Nanobody mutants against a RelE/ParE family toxin from Mammaliicoccus sciuri

A leucine at the tip of a helix, just before the chain's final lysine, marks the site studied here. The target is a RelE/ParE family toxin from a type II toxin-antitoxin system of Mammaliicoccus sciuri, and the binder is a nanobody (VHH). All structures and binding effects described here are computed, and none has been measured.

Target sequence: MRVYIEIVNKDLEKIRKSNSSTRNSVFGHISYLEGAGTEVRRPKADKVEKDIWELRPKKYRILYTYINNEAYLLVVFKKSGNKIPTKELELARKRLETLK

Starting nanobody: QVQLVESGGGLVQAGGSLRLSCGASGTGFHLYVMGWYRQASGKQRELVASITPQGRTNYADSVKGRFTISRDNAKNTVYLQMNSLKPEDTAVYYCKAENDLTDDPAEYWGQGTQVTVSS

Predicted starting complex, target first:
């Protein structure tokens, strides 16, 4: 499945400069999404709400959506606990609405 | 950086049709909300039509049923088909590209193209 990363390019470029374990985990999960498409499974990915999904790499979370058999990365943030911060989810919803 | 160039304006009789084109240069066109705005002499610039990356459209009430916005992401182009033109449609028409999908929102405008509808 094609995965569009352009919305979060700035965050991903910062992660490319991080340690190899974190970098490989983050980009490895993006590659996992490319290969799995809609067949993603826990613990690597999970559904958050209608039209919003998450990838679960080391130290980060990536919120994304599916549109017309393609995936769009919406938000990248550092994990700060087990709950997605309200501001990140609101940003993902706003970006999804602008995109649709 | 995005540059926008409008074309297709001109003089037309009332009841006639025109098709405006807006070509975009640069990257990321498929992520922009594209729009057409117009400004008649002595008036404020107003939204005419907009189209989202996935093709959802919105129209000003004054043009609904007469104007159609469309986009071709492969050609980096947005169009405005204007039918049943009226003298009150006379204005400079501007193309706009909006990117607010990142932390650095931006908007870009074309130079404008004149549309004149004679009675």
């Amino acid at each position: 499945m094609r995965v569009y990363i352009e919305i979060v390019n700035k965050d991903l470029e910062k992660i490319r400069k991080s340690n190899s374990s974190t970098r490989n985990s983050v980009f490895g999960h993006i590659s996992y999404l490319e290969g799995a498409g809609t067949e993603v499974r826990r613990p690597k990915a999970d559904k958050v709400e209608k039209d919003i999904w998450e990838l679960r790499p080391k130290k980060y979370r990536i919120l994304y959506t599916y549109i017309n058999n393609e995936a769009y990365l919406l938000v990248v943030f550092k994990k700060s606990g087990n709950k997605i911060p309200t501001k990140e989810l609101e940003l993902a919803r706003k970006r999804l609405e602008t995109l649709k | 950086q995005v540059q926008l160039v409008e074309s297709g304006g001109g003089l037309v009789q009332a009841g006639g049709s025109l098709r405006l084109s807006c070509g975009a240069s640069g990257t990321g066109f498929h992520l922009y909300v594209m729009g057409w705005y117009r400004q008649a002499s002595g008036k404020q610039r107003e939204l005419v039509a907009s189209i989202t990356p996935q093709g959802r459209t919105n129209y000003a009430d004054s043009v609904k049923g007469r104007f159609t916005i469309s986009r071709d992401n492969a050609k980096n182009t947005v169009y405005l088909q204007m039918n049943s033109l009226k003298p009150e449609d006379t204005a400079v028409y501007y193309c706009k590209a909006e990117n607010d999908l990142t932390d650095d929102p931006a908007e870009y405008w074309g130079q404008g193209t004149q549309v004149t509808v004679s009675s």

Residues are numbered sequentially along each chain, without an antibody numbering scheme. In the starting model, the nanobody's CDR1 lies against target Y4, its CDR2 meets the target's C-terminus and nearby strands, and its CDR3 spans target I7, K10, R95 and T98. Mutations are always in the nanobody, and each mutant is compared with the baseline, the best design up to that point.

P53E replaces a CDR2 proline that rests against target L99. The mutant ranks far worse and yields no reliable model of the complex. Glutamate probably suits the greasy leucine poorly, and it also removes the ring that restrains the loop's backbone.

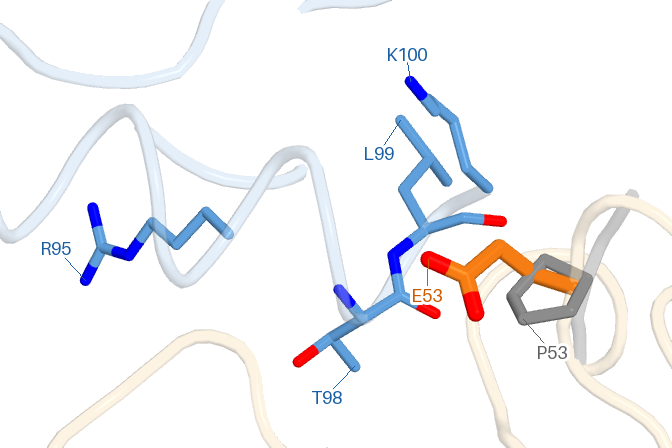
P53E superimposed on the baseline pose near target T98, L99 and K100, with the old side chain in gray, the new one in orange and target residues in blue. These views use one predicted model apiece and draw its polar contacts as dashes; a bond that most other predictions lack is treated as absent in the text.

T102R changes a CDR3 threonine in contact with target I7. It is predicted to impair binding severely, and the nanobody cannot be placed with confidence. A long, charged side chain may not fit beside the isoleucine, and target R95 could repel it.

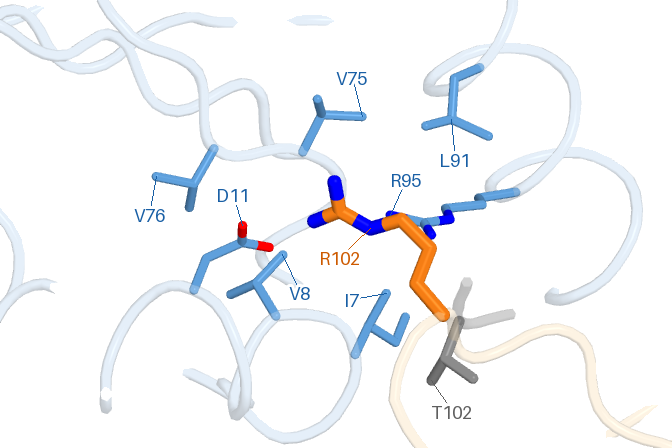
T102R laid over the baseline pose, with target I7, D11, L91 and R95.

D100R reverses the charge of a CDR3 residue that only grazes target T98. The ranking is essentially unchanged, so the baseline stays. Arginine does lie against T98, but neither that contact nor the sign of the charge seems to count for much here.

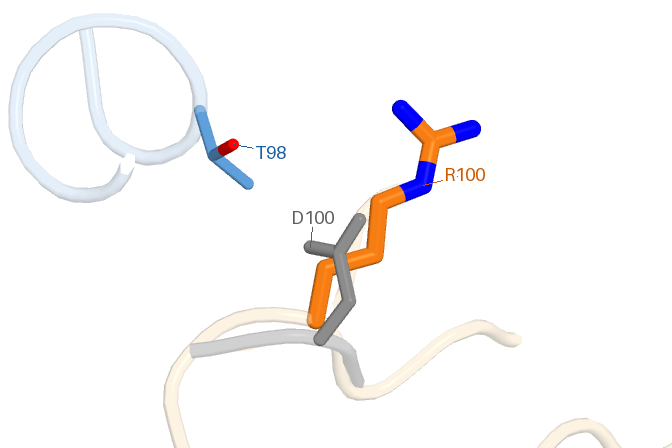
D100R beside target T98.

D104E lengthens the CDR3 aspartate that forms a salt bridge with target K10. This mutant ranks about level with the baseline and is not kept. Glutamate makes the same bridge, and nanobody L31 picks up a contact with target I7. The flexible lysine can presumably reach either acid.

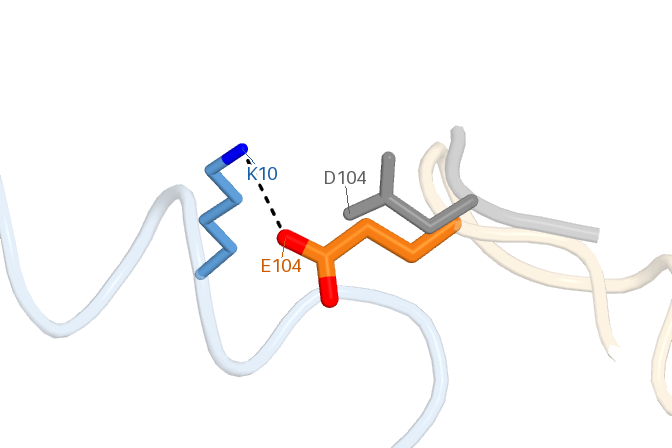
D104E with target K10.

R56Y/L101V/T102K/D103G alters CDR2 and CDR3 together. R56 hydrogen-bonds to the backbone of target E97 and K100 and pairs with the E97 side chain. L101 lies against target I7, R95 and T98, T102 touches I7, and D103 forms a salt bridge with R95. The combination ranks far worse, with no dependable pose. It removes charge pairs and, like T102R, puts a long cation beside I7, but no single mutation can be blamed.

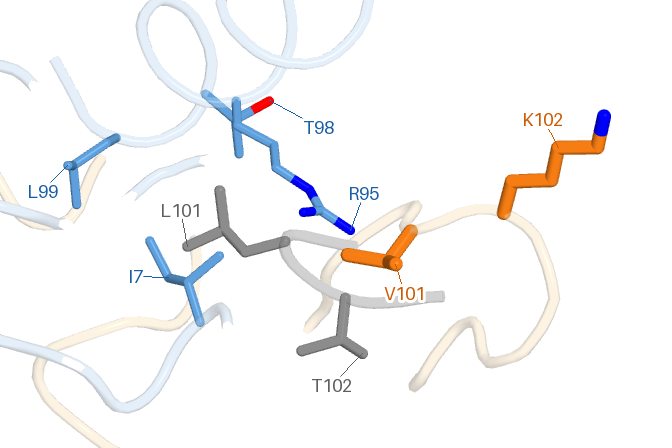
L101V and T102K on the baseline pose, with target I7, R95, T98 and L99.

P53L puts a hydrophobic side chain in place of the proline that touches target L99. Binding is predicted to suffer greatly, and no trustworthy complex emerges. Since leucine fares as badly as glutamate, charge alone cannot explain this position. Proline's compact shape or its hold on the backbone is the likelier requirement.

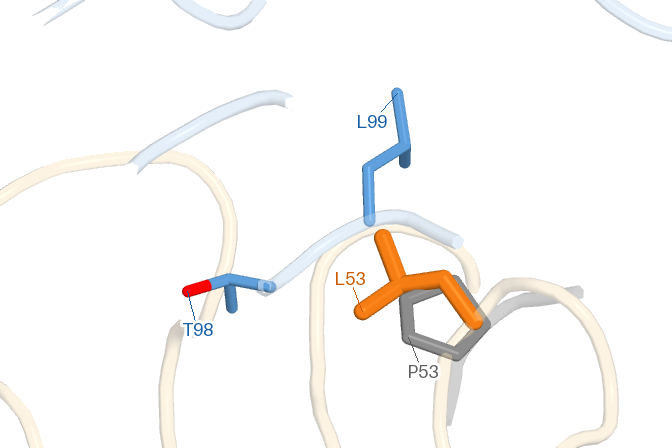
P53L superimposed on the baseline pose, next to target T98 and L99.

L101G strips the side chain from the CDR3 leucine that contacts target I7, R95 and T98 and whose backbone hydrogen-bonds to R95. The mutant ranks far worse and has no convincing placement. Glycine leaves nothing to cover this patch and may also make the loop too flexible.

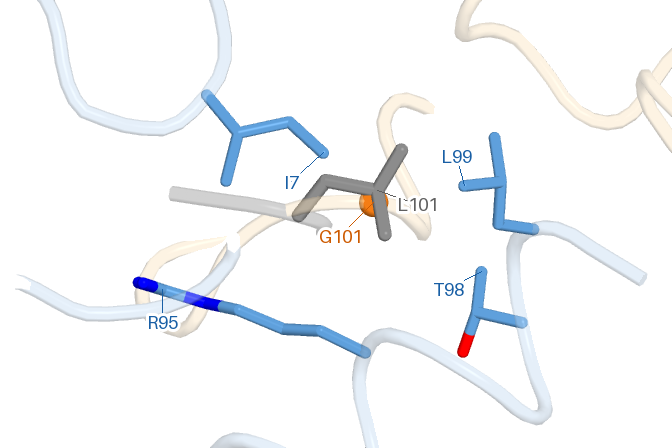
L101G on the baseline pose, among target I7, R95, T98 and L99.

Q54V changes a CDR2 glutamine that lies against target I67, L99 and K100, hydrogen-bonds to N68 and Y72, and makes a backbone-to-backbone hydrogen bond with L99. A large loss of binding is predicted, and the pose becomes uncertain. Valine cannot make the side-chain hydrogen bonds and is probably too short to compensate by packing.

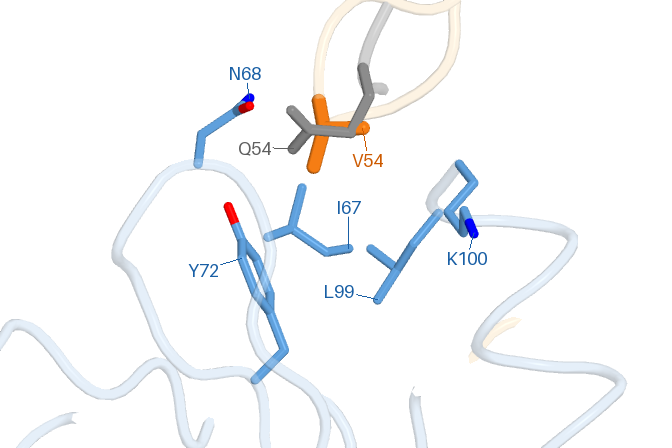
Q54V with target I67, N68, Y72, L99 and K100.

Q54F places an aromatic ring at the same position, where glutamine links target N68, Y72 and L99. It ranks better and becomes the baseline. Phenylalanine packs against target I67, Y72 and L99 and keeps the backbone bond to L99. Elsewhere, nanobody D104 settles against target K10, while R56 loses its salt bridge with target E97. Covering this largely hydrophobic cluster apparently outweighs the glutamine's hydrogen bonds.

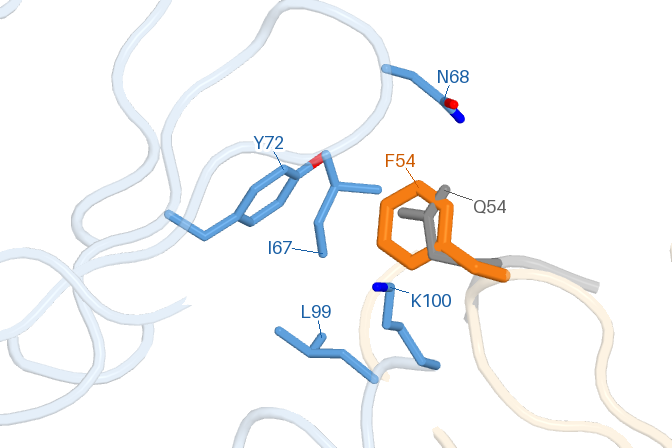
Q54F with target I67, N68, Y72, L99 and K100.

G28T/H30R/N99F/L101A spans CDR1 and CDR3. Nanobody G28 and N99 have no consistent target contact, H30 touches target Y4 and hydrogen-bonds to E6, and L101 covers target I7, R95, T98 and L99. The set is predicted to improve binding and is carried forward. T28 now meets target E6, R30 stays on Y4, F99 lies across E6 and I7, and A101 still touches R95 and T98. Nanobody R56 regains its bridge to target E97, T102 hydrogen-bonds to the I7 backbone, and D103 trades its R95 bridge for contact with K10. Broader coverage around E6 and I7 may explain the gain, though no mutation is isolated. Alanine is at least tolerated at position 101 in this company, whereas glycine alone was not.

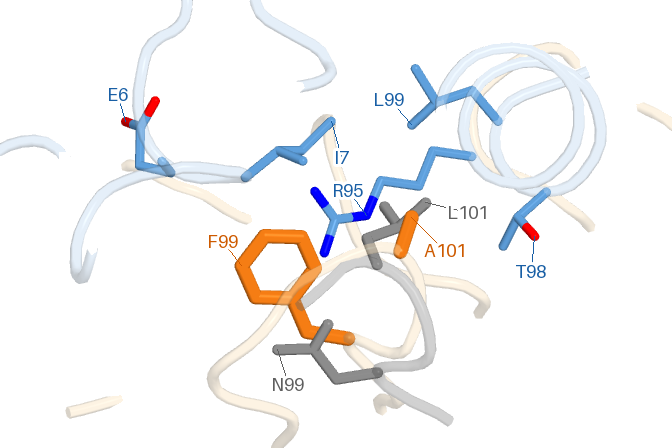
L101A and N99F with target E6, I7, R95, T98 and L99.

V33T adds polarity to a CDR1 residue at the very edge of contact with target T98. The mutant ranks better and replaces the baseline. Threonine stays just as peripheral. Nanobody L31 gains contact with target Y4 and A101 with I7, while D103 and D104 no longer pack against target K10. The contacts at position 33 do not explain the gain, which may be indirect.

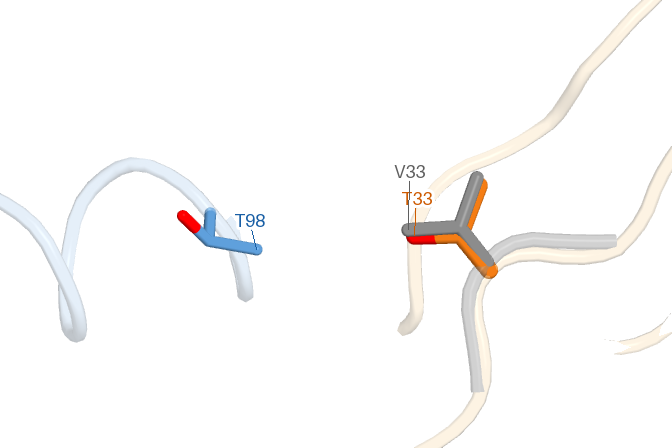
V33T near target T98.

D103E extends a CDR3 aspartate that lies near the like-charged target D11 and, in the current baseline, again bridges to target R95. This is predicted to impair binding, and aspartate stays. Glutamate remains close to D11 but loses R95, so it seems to keep the repulsion without the compensating attraction.

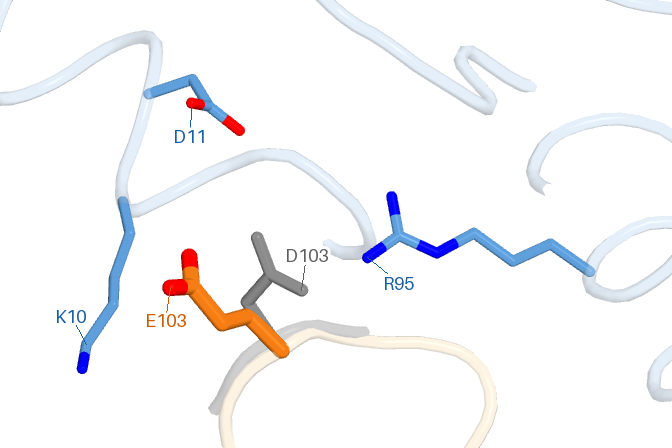
D103E with target K10, D11 and R95.

F54L swaps the ring that packs on target I67, Y72 and L99 for a branched aliphatic side chain. It ranks far worse. Leucine touches target I67, L99 and K100 and keeps the backbone bond, but misses Y72. Nanobody L31 leaves target Y4, and R56 loses its bond to the E97 backbone. R30 gains a hydrogen bond to target Y4 and a salt bridge with E70, evidently too little in return. Reaching Y72, as both glutamine and phenylalanine do, appears to matter more than hydrophobicity alone.

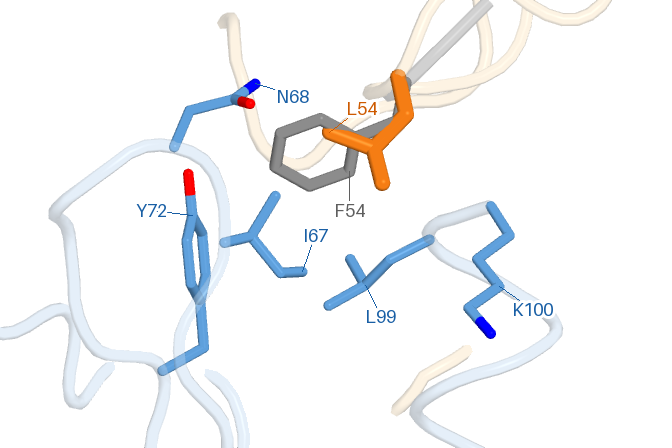
F54L with target I67, N68, Y72, L99 and K100.

D100T returns to the CDR3 aspartate that skims target T98. Predicted binding improves, and this mutant becomes the baseline. Threonine makes no closer contact, so the interface offers no explanation. Given the earlier neutral result with arginine, a small, uncharged, branched residue may simply suit the loop.

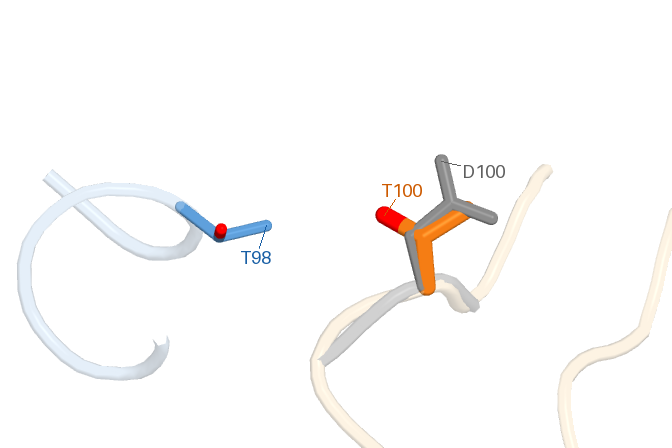
D100T beside target T98.

T52P changes the CDR2 threonine that lies against target K100 and hydrogen-bonds to its backbone. The mutant ranks far below the baseline. Proline still touches K100 but cannot donate a hydrogen bond. Nanobody R56 loses both its backbone bond and its salt bridge to target E97, and L31 leaves Y4, although D104 regains contact with K10. The threonine probably helps position CDR2 on the target's C-terminus.

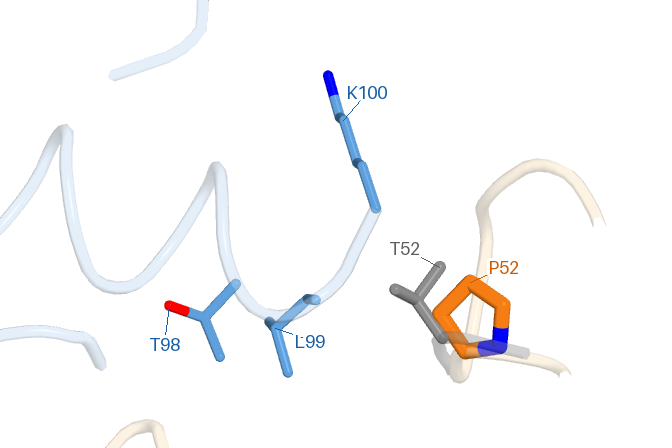
T52P with target T98, L99 and K100.

F54V shortens the side chain that covers target I67, Y72 and L99. It is predicted to impair binding greatly. Like leucine, valine contacts target I67, L99 and K100 without reaching Y72. Nanobody L31 comes away from target Y4, and R56 and T102 lose their bonds to the backbone of target E97 and I7, respectively. Salt bridges from R30 to target E70 and D104 to K10, and a backbone bond from A101 to R95, do not make up the difference. This again points to the importance of Y72.

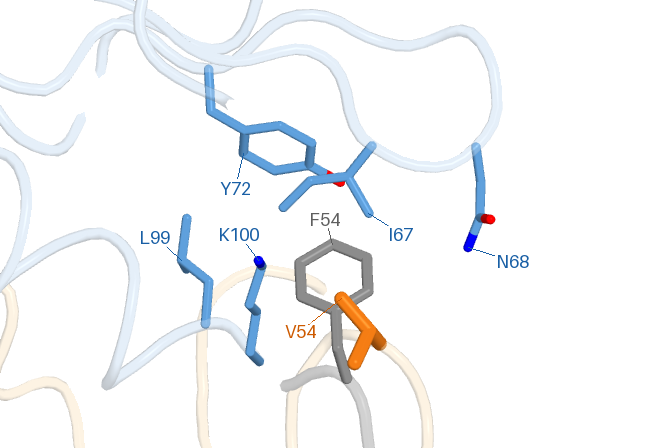
F54V with target I67, N68, Y72, L99 and K100.

F54L, now on the baseline carrying D100T, again replaces the ring lying on target I67, Y72 and L99. Once more it ranks far worse. The contacts shift much as before, with Y72 lost, and nanobody R56 also gives up its salt bridge with target E97. The preference for the ring thus holds with either residue at nanobody position 100.

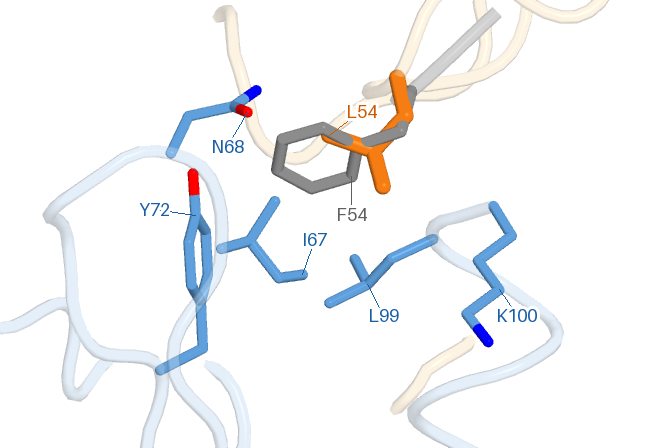
F54L in the D100T background, with target I67, N68, Y72, L99 and K100.

L31Y/T52W/P53V/R56V alters CDR1 and CDR2. L31 touches target Y4, E6 and Y72, T52 bonds to the K100 backbone, P53 rests on L99, and R56 holds E97 and K100. The mutant ranks much worse and gives no credible pose. Positions 52 and 53 are already known to be sensitive, and valine cannot reproduce the arginine's polar contacts, but the individual effects cannot be separated.

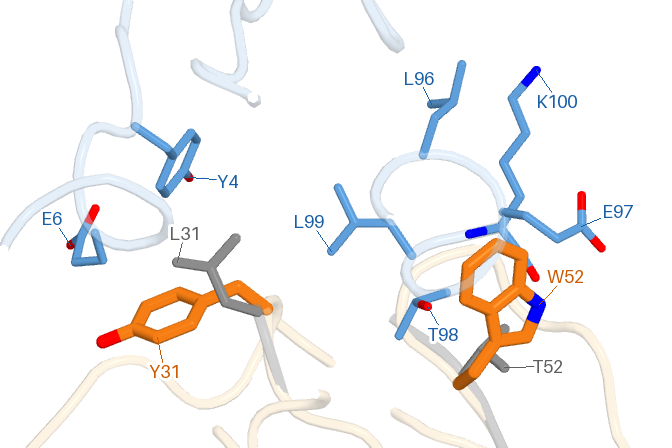
L31Y and T52W laid over the baseline pose, with target Y4, E6, E97, L99 and K100.

The best design overall carries G28T/H30R/V33T/Q54F/N99F/D100T/L101A. It ranks far better than the starting nanobody, and its interface is predicted with confidence.

Final nanobody: QVQLVESGGGLVQAGGSLRLSCGASGTTFRLYTMGWYRQASGKQRELVASITPFGRTNYADSVKGRFTISRDNAKNTVYLQMNSLKPEDTAVYYCKAEFTATDDPAEYWGQGTQVTVSS

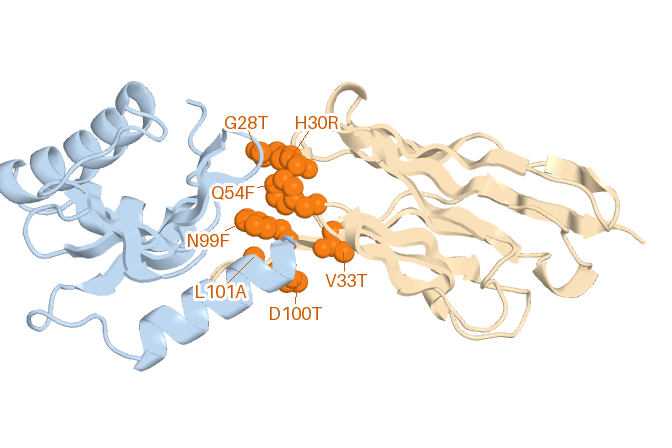
The final complex, with the target in pale blue, the nanobody in pale orange and the side chains that differ from the start as orange spheres.

Against this target, the predictions favor a CDR2 that grips the C-terminus and the neighboring strands. Nanobody position 54 does best with an aromatic ring spanning target I67, Y72 and L99. Proline at 53 rests on L99, and threonine at 52 donates a hydrogen bond to the K100 backbone. Arginine at 56 engages target E97 and K100, although it was never tested alone.

Around target Y4, E6 and I7, the predictions favor broad coverage, supplied by nanobody T28, R30, L31 and F99, with compact A101 and T102 against I7. The evidence for these comes largely from combined mutations. Threonine is preferred at the peripheral positions 33 and 100, for unclear reasons. Aspartate does better than glutamate at 103, near target D11, while either acid serves at 104. The substitutions to avoid are valine or leucine at 54, replacements for P53, proline at 52, glycine at 101 and a long positive side chain at 102.